The target was the phosphohistidine phosphatase SixA from Bacteroidota.

Target sequence: MAKTLYLMRHAQSVEKQAGQSDLDRELTPVGEKETFRMGAYLHREKINPDVIYTSSAVRAHATAKLLSDVIKFDVERIIPDEELAQASVRTFLEFITQLDDAYTSVMCIGHNPVISYVAEYLTGAEIGTLPTAGLVAMKLRVDSWQKADKACADVIFTISPAAIEGEQE

Starting binder sequence: GRSLSERLRDRADFLANLLIAERDGDDLSEEEEAMYRELARYALEGSDEELEAFLRRAEENDDFAEVWEEYKAQ

All structures and effects described here came from computation, so they are plausible predictions that no measurement has verified.

The first step substituted Y36→D in the binder's second helix, and the interface was predicted to be less stable. The tyrosine had rested against a hydrophobic patch formed by target V89, P113 and V114, whereas aspartate only grazed P113. A short, charged side chain probably left this greasy surface poorly covered.

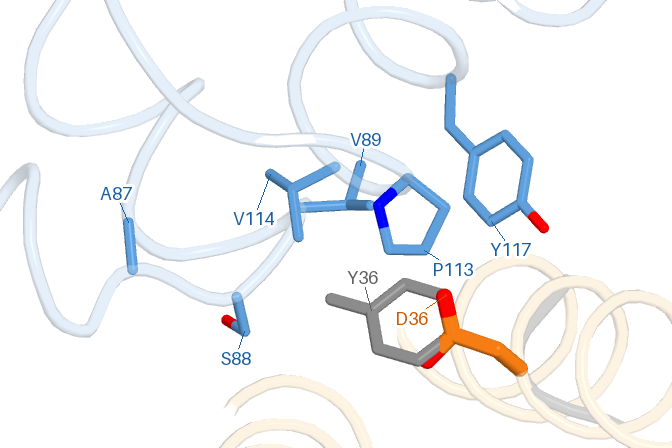
Y36→D beside target V89, P113 and V114, with the old side chain in gray, the new one in orange and target residues in blue. Throughout, dashed lines are the polar contacts of just the one model drawn; the discussion ignores those that don't recur across predictions.

With D13→S in the first helix, modelled engagement of the target fell below that of the parent, the best design so far. The aspartate had hydrogen-bonded to target S88 and formed a salt bridge with target R90. Serine, shorter and uncharged, kept only a faint contact with R90, and binder N17 lost its hydrogen bond to the target Q86 backbone.

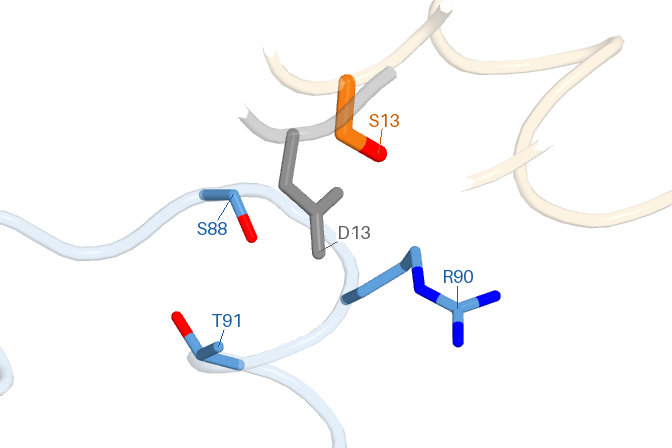
D13→S near target S88, R90 and T91.

R9→Q, also in the first helix, was computed to be unfavorable for binding. Glutamine lay against target R90 as the arginine had, and even added a hydrogen bond to it, so the local contacts did not explain the result. The bond from binder N17 to target Q86 disappeared again, which may have contributed.

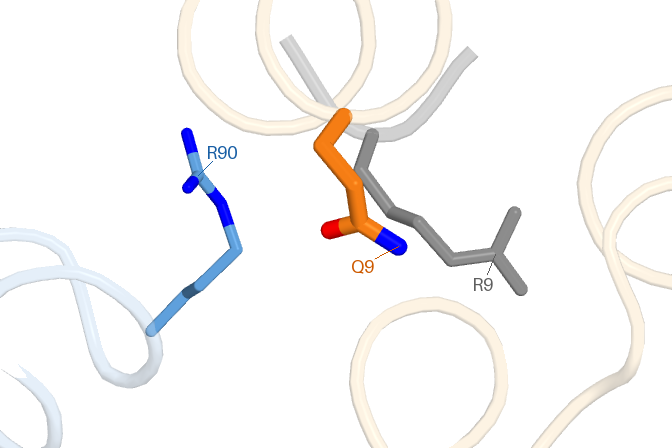
R9→Q next to target R90.

The next step combined D10→E, D26→E and L44→W, which strongly disfavored predicted binding. In the parent, D10 had paired with target R90, loop residue D26 had hovered near target R9, H10, R25 and R59, and L44 had nestled against target R90, L93 and Y121. The variant could not be placed reliably on the target. Tryptophan may have been too bulky, but no substitution could be singled out.

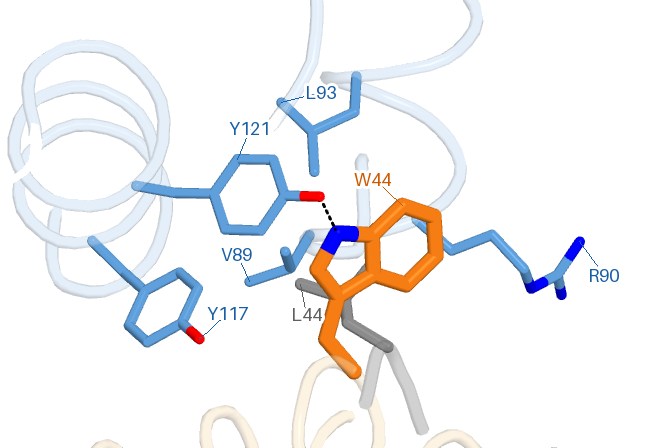
L44→W among target R90, L93 and Y121.

For Y36→Q, R41→E and L44→M together, all in the second helix, the expected outcome was a loss. Methionine kept the leucine's partners, and position 41 remained at the margin of target Y117. Glutamine, however, reached only P113 of the hydrophobic patch, and binder I20 lost contact with that proline. The thinner coverage echoed Y36→D, although this step did not isolate it as the cause.

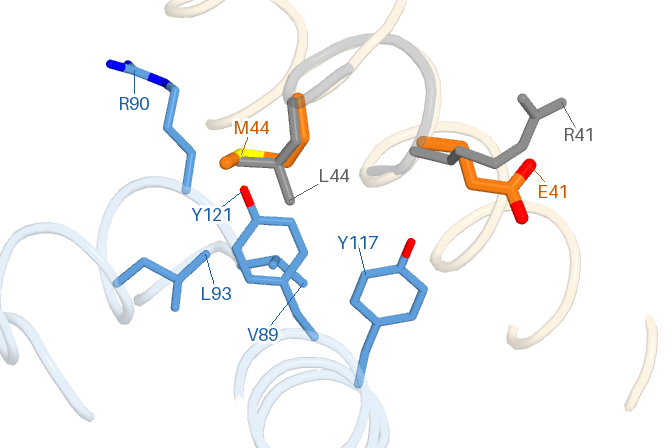
L44→M and R41→E near target L93, Y117 and Y121.

After E45→I in the second helix, the modelled interface was less stable. Glutamate had lain along target K150 and formed a salt bridge with it, while isoleucine merely brushed K150 and Y121. This position seemed to benefit from a charge complementary to the lysine.

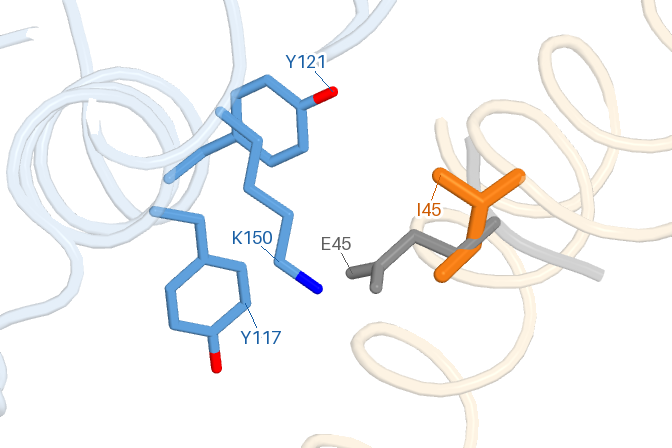
E45→I near target Y121 and K150.

A40→S, in the middle of that helix, left predicted engagement comparable to the parent's. Alanine had fitted against target V89 and Y117, and serine kept only V89. Binder Y36 and R37 picked up contacts with Y117, perhaps compensating, while binder L28 lost target P113. The starting design remained the parent.

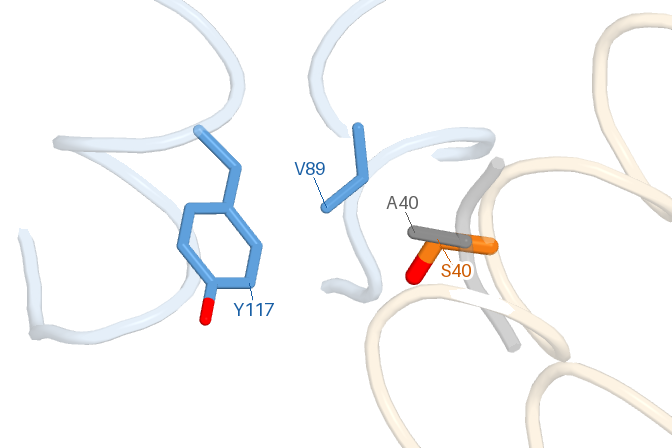
A40→S facing target V89 and Y117.

The substitution Y36→F was predicted to be favorable for binding. Phenylalanine preserved the contacts with target V89, P113 and V114 and added Y117. Elsewhere, binder D24 gained a salt bridge with target K16 and the binder R41 backbone bonded to Y117, although N17 lost its bond to target Q86. Removing the hydroxyl probably let the ring settle more fully into nonpolar surroundings, consistent with the poorer showing of polar replacements here. This variant became the parent.

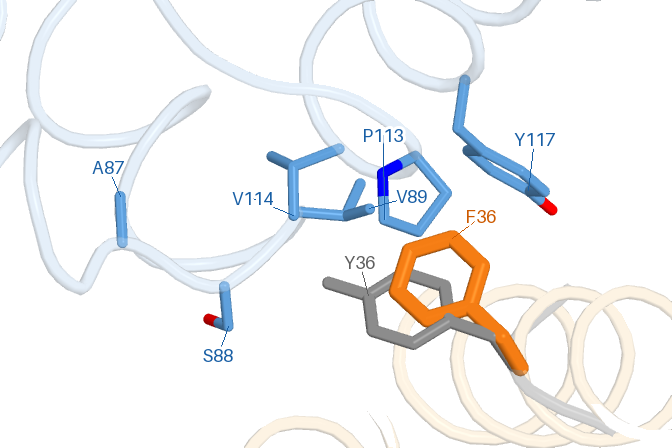
Y36→F among target V89, P113, V114 and Y117.

Together, D13→K, E33→D and A40→E strongly disfavored binding in the model. Lysine gave up the salt bridge to target R90 and put a positive charge near it. The shortened side chain at 33, in the second helix, lost its hydrogen bond to target T129, and glutamate at 40 brought a charge against target V89 and Y117. Salt bridges from binder D10, D24 and D26 also vanished. Any of the substitutions could have contributed.

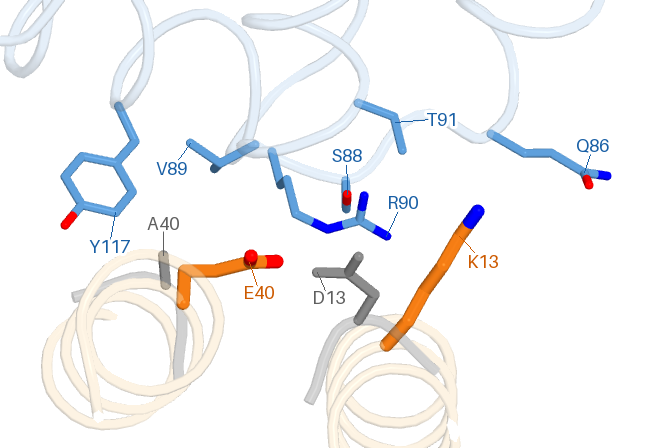
D13→K and A40→E near target S88, V89, R90 and Y117.

For E22→G, in the loop between the binder's helices, the computed outcome was a gain. Glutamate had made no lasting contact, and glycine only skimmed target D22 and R25, but the neighbors changed partners. Binder D24 left target K16 and hydrogen-bonded through its backbone to target R9, while binder D26 switched its salt bridge from target R25 to R9. Binder N17 also regained target Q86. Glycine's flexibility may have let the acidic loop settle into this basic region, and removing a negative charge near target D22 may have helped. The substitution was carried forward.

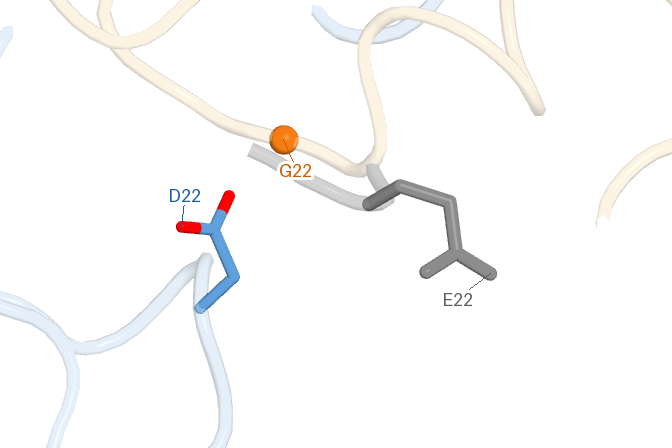
E22→G near target D22, with the old binder laid onto the new pose.

With I20→T in the first helix, the interface was predicted to be about as stable as before. Both side chains rested on target P113. Threonine is branched like isoleucine and retains a methyl group, which apparently sufficed. The parent kept I20.

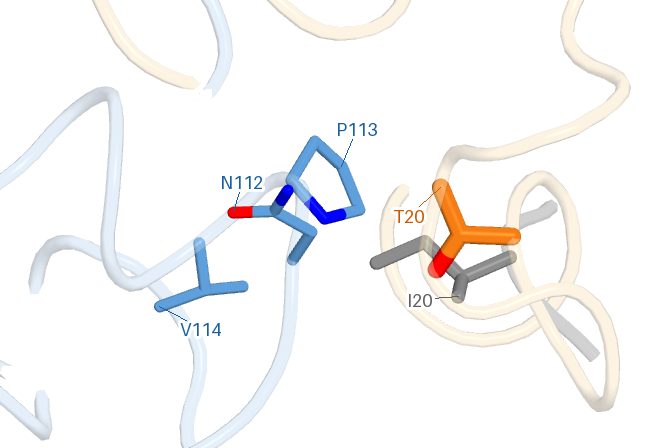
I20→T beside target N112, P113 and V114.

A43→S in the second helix likewise gave modelled engagement similar to the parent's. Both small residues sat at the fringe of target R90, where a hydroxyl seemed to matter little. The parent was unchanged.

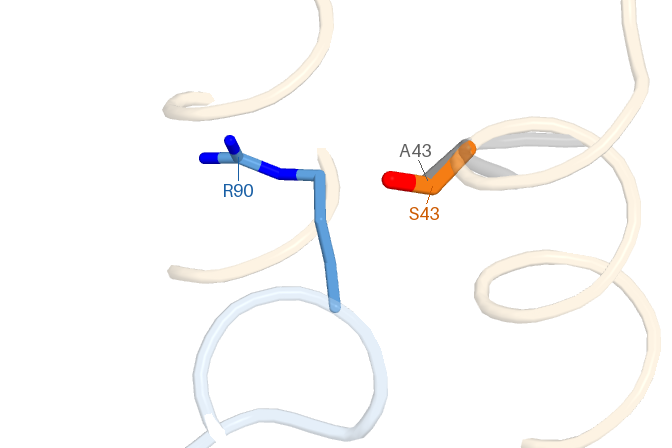
A43→S near target R90.

Combining N17→P, D24→E and A43→S was computed to be unfavorable. Proline lost the hydrogen bond to the target Q86 backbone and may have strained the first helix. In the parent, D24 had hydrogen-bonded to target R9 and H10 and formed salt bridges with target R25 and R59. Glutamate held none of these despite its identical charge. Since A43→S alone had been neutral, suspicion fell on the other two substitutions, which this step could not separate.

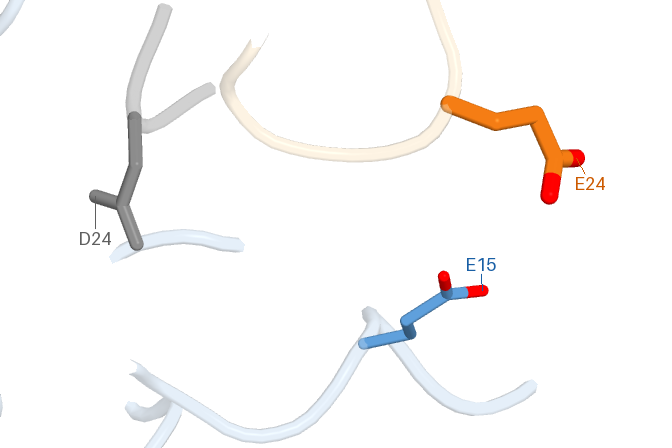
D24→E with target E15, the old binder laid onto the new pose.

A16→S in the first helix, with E38→D and A43→S in the second, favored predicted binding. Positions 16 and 38 had no persistent target contact before or after, and 43 remained peripheral to target R90, so the contacts offered no explanation. A43→S had made little difference alone, and neither of the others was tried separately. All three were carried forward.

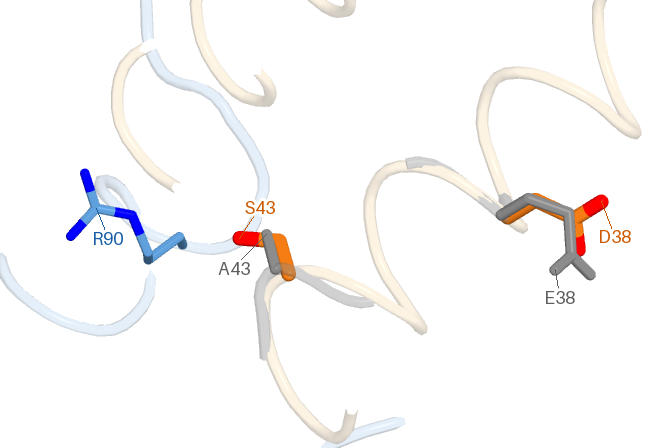
A43→S and E38→D, with target R90.

For G25→A in the binder's loop, the expected outcome was a loss. Alanine pressed against target N112 and P113, which glycine had only grazed. However, binder D24 lost its salt bridges to target R25 and R59 and traded its backbone bond to target R9 for a salt bridge. The methyl group probably shifted the loop, costing more than the added packing returned.

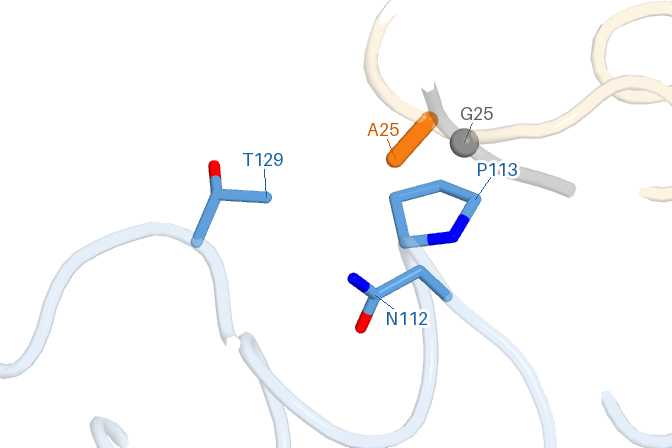
G25→A near target N112, P113 and T129.

After A40→T, the predicted interface was less stable. Threonine touched target V89 but not Y117, and binder R37 lost its salt bridge with target E120. Serine had also lost Y117 without a penalty, so threonine's extra, branched bulk was the likelier problem.

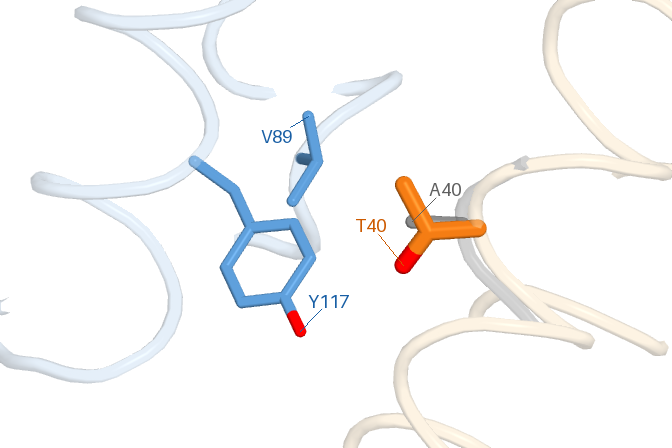
A40→T facing target V89 and Y117.

The best design overall carried A16→S, E22→G, Y36→F, E38→D and A43→S. It was predicted to bind far better than the starting design, with a confidently modelled interface.

Final binder sequence: GRSLSERLRDRADFLSNLLIAGRDGDDLSEEEEAMFRDLARYSLEGSDEELEAFLRRAEENDDFAEVWEEYKAQ

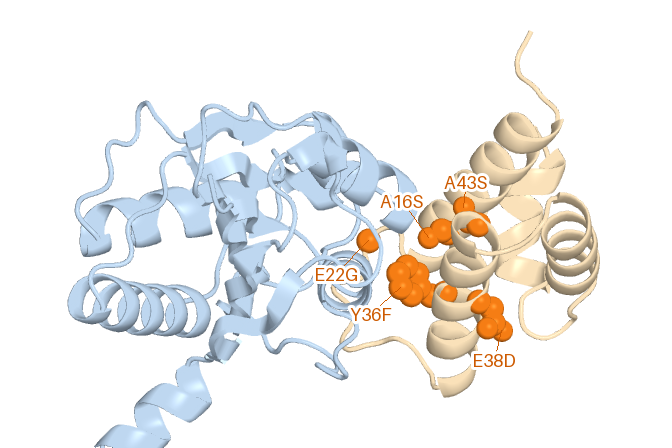
The final complex, with the target in pale blue, the binder in pale orange and side chains that differ from the start as orange spheres.

Overall, the predictions favored nonpolar coverage of target V89, P113, V114 and Y117, best supplied by phenylalanine at binder position 36 with a small alanine or serine at 40. Binder L44 covered target L93 and Y121, while I20 and L28 met target P113, with threonine tolerated at 20. Around this core, the favored design matched charges: binder D10 and D13 with target R90, E45 with target K150, and R37 with target E120. It also retained R9 beside target R90 and N17 against the target Q86 backbone. In the loop, the predictions favored glycines at 22 and 25, with D24 and D26 facing the target's basic cluster of R9, R25 and R59.

The predictions argued against a short, charged residue at 36, branching at 40, glutamine at 9, loss of the acids at 13 or 45, and even an added methyl group at 25. Tryptophan at 44, proline at 17 and glutamate at 24 were also suspect, though they appeared only alongside other substitutions.